Side-chain swaps in a minibinder for an AAA-ATPase

The target is an AAA-ATPase, or possibly one domain of it: MTNLPKAYNELVSLLLTEDDRVKFEWAIGAVFNGGPPNIVIIHGGAGSGKSTLLNIVRKVLMAPTRVNYAPRVVFQHDGYFETDQDTYVFAANNNPDNGFEPGAIHIFTTGDRVPVNKHYVLMEQINSEIAPVAEHCIDVYRNNDFQENNR

The starting binder: SEQFKVNVKLFIFLLEDIIKEIEEKIKEAKEEGDDPGVKLLEEMLEKVKEALEELREFEKNSGGSDSEVALSPISVAALWQVINDYLDKVPFD

Folding the sequences together gives this model.
Amino acid sequence: MTNLPKAYNELVSLLLTEDDRVKFEWAIGAVFNGGPPNIVIIHGGAGSGKSTLLNIVRKVLMAPTRVNYAPRVVFQHDGYFETDQDTYVFAANNNPDNGFEPGAIHIFTTGDRVPVNKHYVLMEQINSEIAPVAEHCIDVYRNNDFQENNR
Amino acid sequence: SEQFKVNVKLFIFLLEDIIKEIEEKIKEAKEEGDDPGVKLLEEMLEKVKEALEELREFEKNSGGSDSEVALSPISVAALWQVINDYLDKVPFD
């Protein structure tokens, strides 16, 4: 059982609901499949795992995959700000009065805290899982006609 | 192959983003007077910048050439290790 994404599944299930996990994975799959550039905004308070989720995206995007173009991806840590229309955006927002963007994909952390030592172990273990995680996200994109037009 | 060259450009974008983040963290650590944190982050920044420079040189040399400018599997593993060392140590927000 070598390519089973156990650590990824455990960590992301702690940080996101099932519905928001599908949005998260779909957005990553869009990058790999060449879908229209999306804006993803991850909302949550301090210590809710927003940076962890952005770093998981960074890891998964480094997986060796068949990508037939060079996507532009940016990571924004202090709320969303507008970029080029050809750029995929993953943004973290901790201000409940900010962050609404029509047409963006809005994801909310559960607010559950992950103990620091567990976090480090899971993040390290994800390093050996990035290929099957990337394939899963590609499949989520292909099997879903998801669009987040409103919040 | 062309697939590998596309992956290299994505890696360059990701490293550039990580460098910006580390530079912001260094600024914050200096404002807080966290001298050990500044030293650690500056060491990480140097490693990430070296990885980015190697990757940019690879991209430049592979633009009109083939196998003799390809990154070796050892170089790819070293780049991956540097990136993951940083990503694994970023604390919760």

All structures and binding outcomes here are computer predictions, not measurements.

Assume the binder's isoleucine 18 is changed to glutamate and phenylalanine 92 to threonine. Is binding predicted to drop? Yes, sharply, so the starting design stays. Ile18, in the first helix, lies against the target's Arg58, and Phe92, in the tail, against the target's Val114 and His119. The mutant cannot be placed reliably on the target. Losing hydrophobic surface may be the cause, but either swap could be responsible.

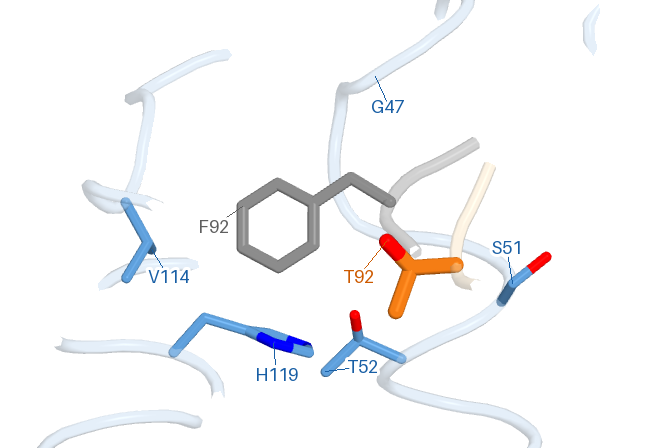
Phenylalanine 92 to threonine near the target's Ser51, Val114 and His119, with the old side chain gray, the new one orange and target residues blue. Each close-up shows one of several predicted models, with close polar atoms joined by dashes; the discussion ignores those that don't recur across predictions.

If phenylalanine 11 became leucine and proline 91 became aspartate, would the binder lose grip? No, its predicted grip tightens, and this mutant becomes the best design so far. Leu11 keeps the first helix against the target's Met62, while Asp91 brushes the target's Ser51, where proline had no steady partner. The binder's Lys5 gains a backbone hydrogen bond with the target's Thr65, and its Glu16 a salt bridge with Arg72. Its Leu10 trades the target's Pro71 for Ala70, and its Asp17 leaves Phe75. This resettling may explain the gain, though neither swap can be credited alone.

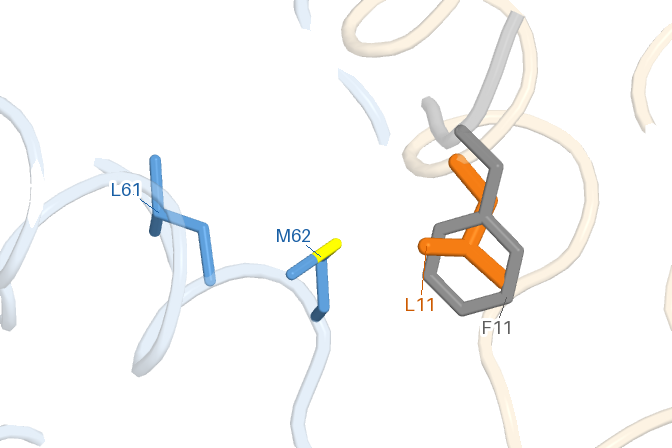
Phenylalanine 11 to leucine beside the target's Leu61 and Met62.

Does changing lysine 9 to isoleucine and leucine 87 to methionine impair binding? Yes, predicted binding suffers badly, and both swaps are dropped. Ile9 touches the target's Ala70 as lysine did. Met87, in the third helix, still rests on the target's Asn55, Arg58 and Lys59, but lacks leucine's backbone hydrogen bond to Asn55. Flexible methionine may fit less snugly, yet such modest contact changes hardly explain so large a loss.

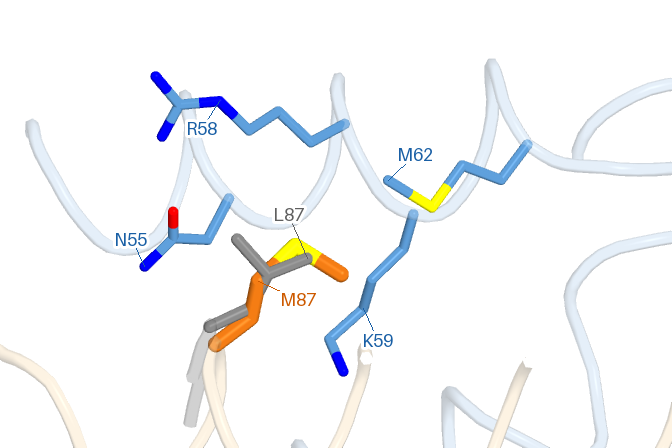
Leucine 87 to methionine among the target's Asn55, Arg58 and Lys59.

Would phenylalanine 4 to proline, with phenylalanine 13 to tyrosine, help or hurt? Neither, really: predicted binding is about the same, and the best design so far stands. In the binder's opening loop, Pro4 keeps the target's Pro64 and Thr65 but no longer reaches Arg66 or Glu135. Tyr13 covers the target's Ala70, Pro71 and Arg72 just as phenylalanine did. The longer reach of Phe4 seems dispensable, unless the two swaps offset each other.

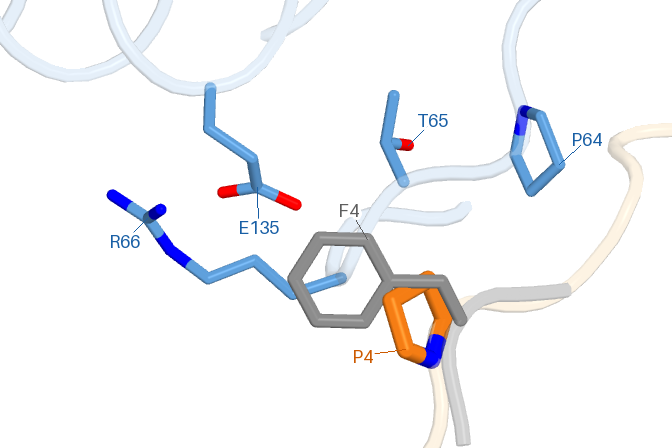
Phenylalanine 4 to proline beside the target's Pro64, Thr65, Arg66 and Glu135.

Which direction does binding move with valine 6 to aspartate and isoleucine 83 to leucine? Downward, the prediction says, so neither is kept. Val6 sits on the target's Pro64, whereas Asp6 moves to Asn68 and Tyr69, hydrogen bonding to the latter's backbone. The opening loop rearranges, gaining some bonds but losing the one between its Lys5 and the target's Thr65. Leu83, in the third helix, still meets the target's Met62. A charged group probably suits the nonpolar Pro64 ring poorly.

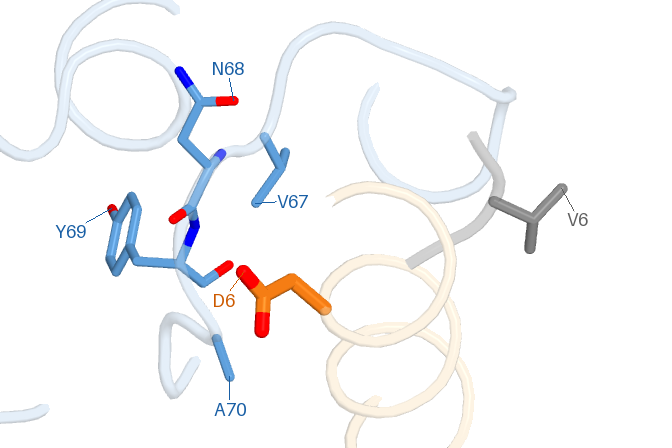
Valine 6 to aspartate near the target's Asn68 and Tyr69, with the old binder laid onto the new pose.

Suppose isoleucine 83 becomes tyrosine and phenylalanine 92 becomes threonine. Is binding predicted to drop? Yes, steeply, and the mutant is set aside. In the best design so far, Ile83 touches the target's Met62, and Phe92 now lies against the target's Ser51 and His77. No trustworthy bound structure emerges for the mutant. Tyrosine may crowd Met62, or threonine may be too small to replace the ring.

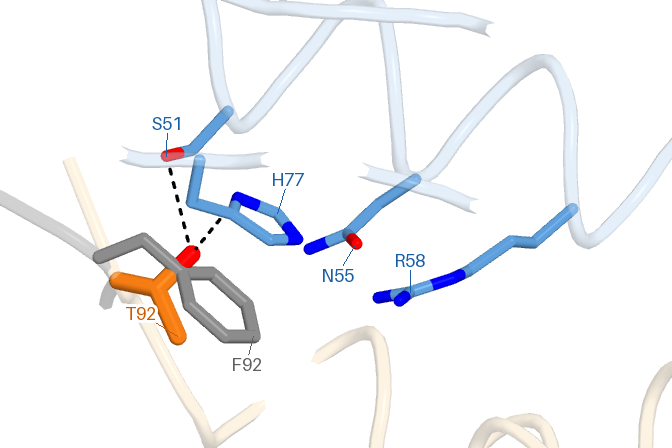
Phenylalanine 92 to threonine near the target's Ser51, Asn55, Arg58 and His77.

With glutamate 21 to valine and phenylalanine 92 to isoleucine, would the binder lose grip? Yes, its predicted grip loosens greatly, so both are discarded. Glu21, in the first helix, forms a salt bridge with the target's Arg58 and a hydrogen bond with His77, and valine can make neither. Isoleucine keeps position 92 hydrophobic but lacks a flat ring to lay against His77. The mutant's placement is too uncertain to show which loss matters more.

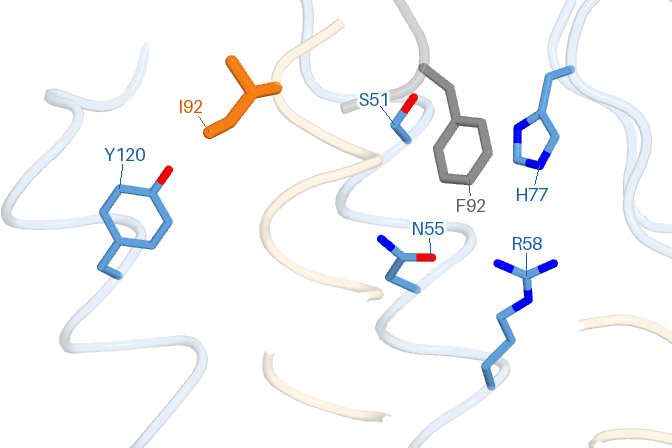
Phenylalanine 92 to isoleucine near the target's Ser51 and His77, with the mutant laid onto the earlier design's pose.

Does valine 6 to isoleucine, with isoleucine 83 to valine, impair binding? No, it improves predicted binding, and this becomes the best design so far. Ile6 stays on the target's Pro64 and Val83 on its Met62, while the binder's Asp93 gains a hydrogen bond to the backbone of the target's Gly47. A little more hydrophobic bulk may suit Pro64, or a little less may suit Met62, but the contacts do not settle which.

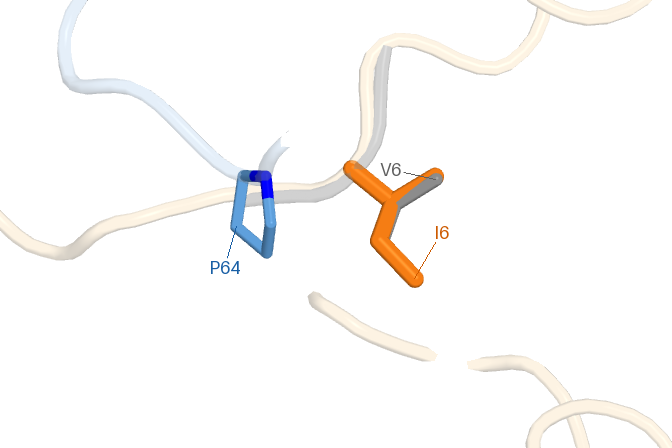
Valine 6 to isoleucine beside the target's Pro64.

Would glutamate 16 to glutamine and leucine 87 to histidine help or hurt? They hurt predicted binding severely and are not kept. Glutamine lacks the charge that pairs Glu16 with the target's Arg72. Histidine puts a polar ring where Leu87 nestles against the target's Asn55, Arg58 and Lys59, whose long side chains offer some hydrocarbon surface. Either could be costly, and the mutant has no dependable bound structure to inspect.

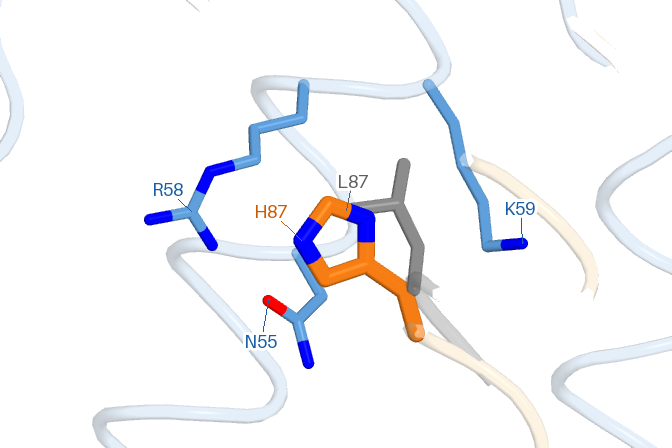
Leucine 87 to histidine among the target's Asn55, Arg58 and Lys59.

Which way does binding move with glutamate 21 to leucine and phenylalanine 92 to threonine? Far downward in the prediction, leaving the best design so far unchanged. Leu21 only skims the target's Asn55, Arg58 and His77, without glutamate's salt bridge or hydrogen bond. Thr92 grazes the target's Ser51 and misses His77. Both swaps withdraw support from His77, which may be why the pair fares so poorly.

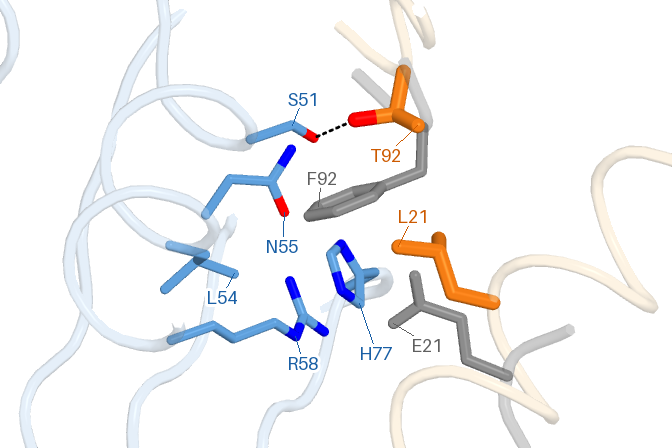
Phenylalanine 92 to threonine and glutamate 21 to leucine around the target's Ser51, Arg58 and His77.

Assume isoleucine 18 to arginine and glutamate 21 to arginine are introduced. Is binding predicted to drop? Yes, drastically, and neither goes forward. Ile18 now only brushes the target's Arg58 and Met62, while Glu21 pairs with Arg58. The swaps remove that salt bridge and bring positive charges toward a positive target residue. Repulsion is a likely explanation, although the mutant cannot be positioned with confidence.

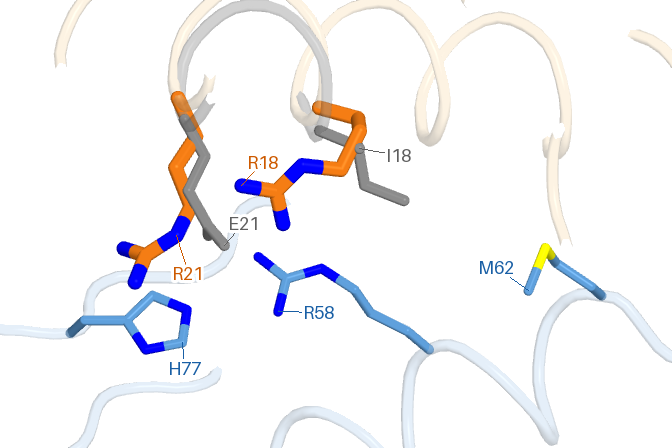
Glutamate 21 to arginine and isoleucine 18 to arginine near the target's Arg58, Met62 and His77.

If leucine 10 became histidine and isoleucine 18 became valine, would the binder lose grip? Yes, its modelled grip is much weaker, and the mutant is dropped. Leu10, in the first helix, rests on the target's Ala70. His10 keeps that contact, reaches the target's Leu61 and Val73, and hydrogen bonds to the backbones of Leu61 and Pro71. Val18 just skims the target's Arg58. Burying a polar ring among nonpolar side chains may cost more than the new bonds repay.

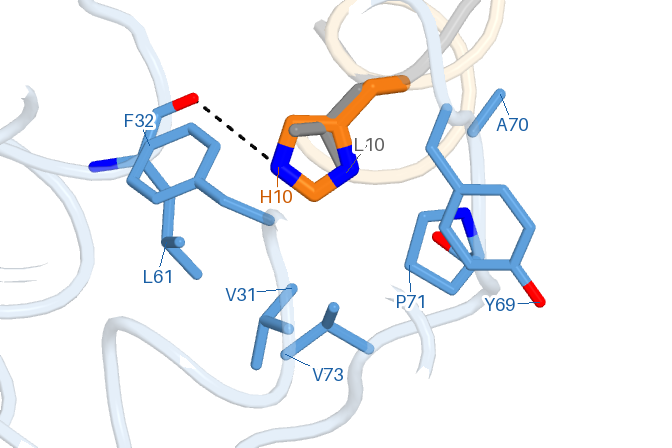
Leucine 10 to histidine among the target's Leu61, Ala70, Pro71 and Val73.

Does aspartate 91 to histidine, with phenylalanine 92 to asparagine, impair binding? Yes, predicted binding falls, so the best design so far holds. His91 lightly touches the target's Ser51 and Thr52, where aspartate brushed Ser51. Asn92 trades packing on Ser51 for a backbone hydrogen bond to it and still meets the target's His77. That may partly replace the ring, since the loss is milder than in other mutants at position 92, though their partner swaps differ.

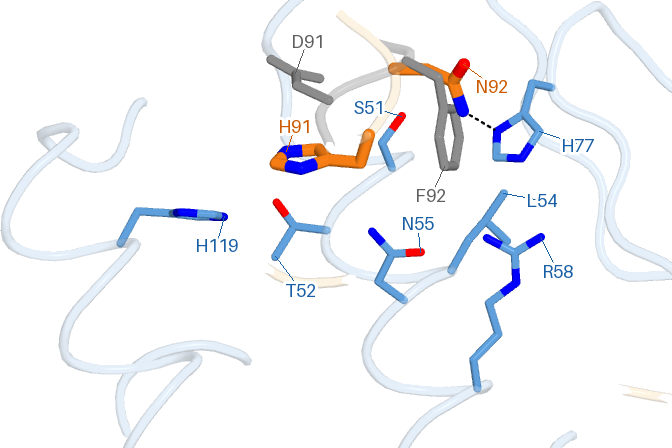
Phenylalanine 92 to asparagine and aspartate 91 to histidine near the target's Ser51, Thr52 and His77.

Would lysine 5 to phenylalanine and leucine 10 to alanine help or hurt? The predicted harm is large, and both are left behind. Phe5 preserves the backbone hydrogen bond with the target's Thr65 and adds contact with Asn68. Ala10 scarcely reaches the target's Ala70 and Pro71, probably leaving a gap that leucine filled. Together with the histidine mutant, this suggests that position 10 needs both bulk and a nonpolar surface.

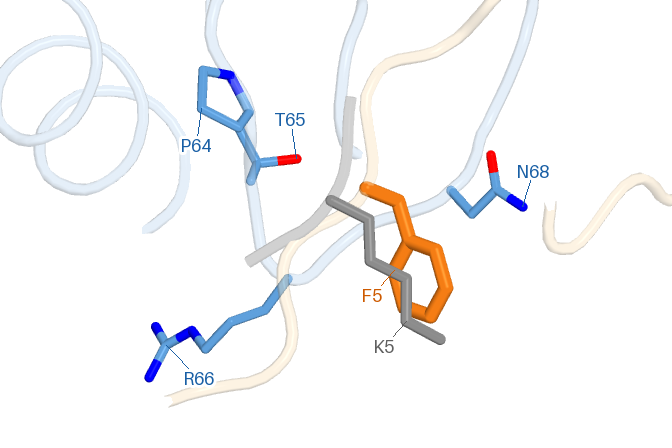
Lysine 5 to phenylalanine near the target's Thr65 and Asn68.

Where does binding move with phenylalanine 13 to tyrosine and tryptophan 80 to glutamine? Upward, by prediction, and both swaps are kept. Tyr13 retains the target's Ala70, Pro71 and Arg72. In the third helix, Trp80 spans the target's Met62, Ala63 and Ile130, while Gln80 keeps only Met62 and adds a hydrogen bond to its backbone. The binder's Asp17 also gains the target's Val74, although some contacts toward the tail disappear. The new hydrogen bond is a plausible source of the gain, but glutamine is never tried alone.

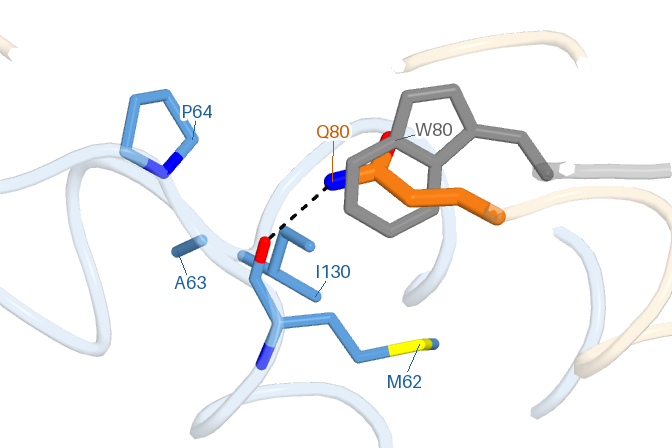
Tryptophan 80 to glutamine beside the target's Met62, Ala63 and Ile130.

That mutant is the best overall, with a confidently modelled interface and far better predicted binding than the start. It carries Ile6, Leu11, Tyr13, Gln80, Val83 and Asp91: SEQFKINVKLLIYLLEDIIKEIEEKIKEAKEEGDDPGVKLLEEMLEKVKEALEELREFEKNSGGSDSEVALSPISVAALQQVVNDYLDKVDFD

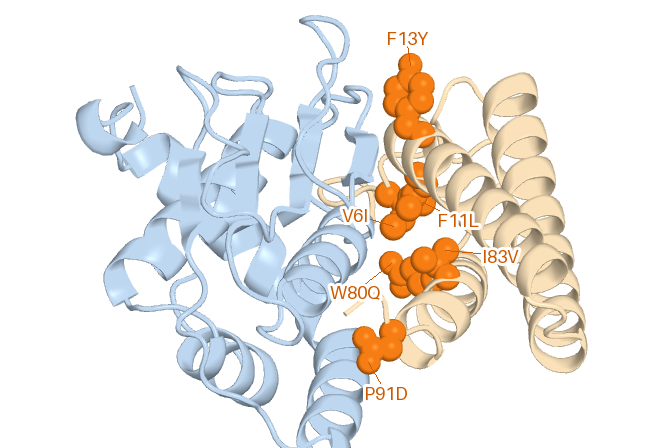
The final complex, with the target pale blue, the binder pale orange and side chains that differ from the start as orange spheres.

Since every swap comes with a partner, preferences at single positions are inferences. The predictions favor medium-sized hydrophobic side chains at binder positions 6, 10, 11, 14 and 83, covering the target's Leu61, Met62, Pro64, Ala70 and Phe75. They favor an aromatic ring at 13 over the target's Ala70 to Arg72, leucine at 87 against Asn55 and Arg58, and phenylalanine at 92 against Ser51 and His77. Glutamine at 80 can bond to the target's Met62 backbone.

The best model also answers the target's positive charges with acids: the binder's Glu16 meets Arg72, Asp17 and Glu21 meet Arg58, and Asp88 meets Lys59. The predictions argue against removing Glu21, placing arginines near the target's Arg58, putting a charge at binder position 6, shrinking Leu10 or making it polar, and replacing Leu87 or Phe92.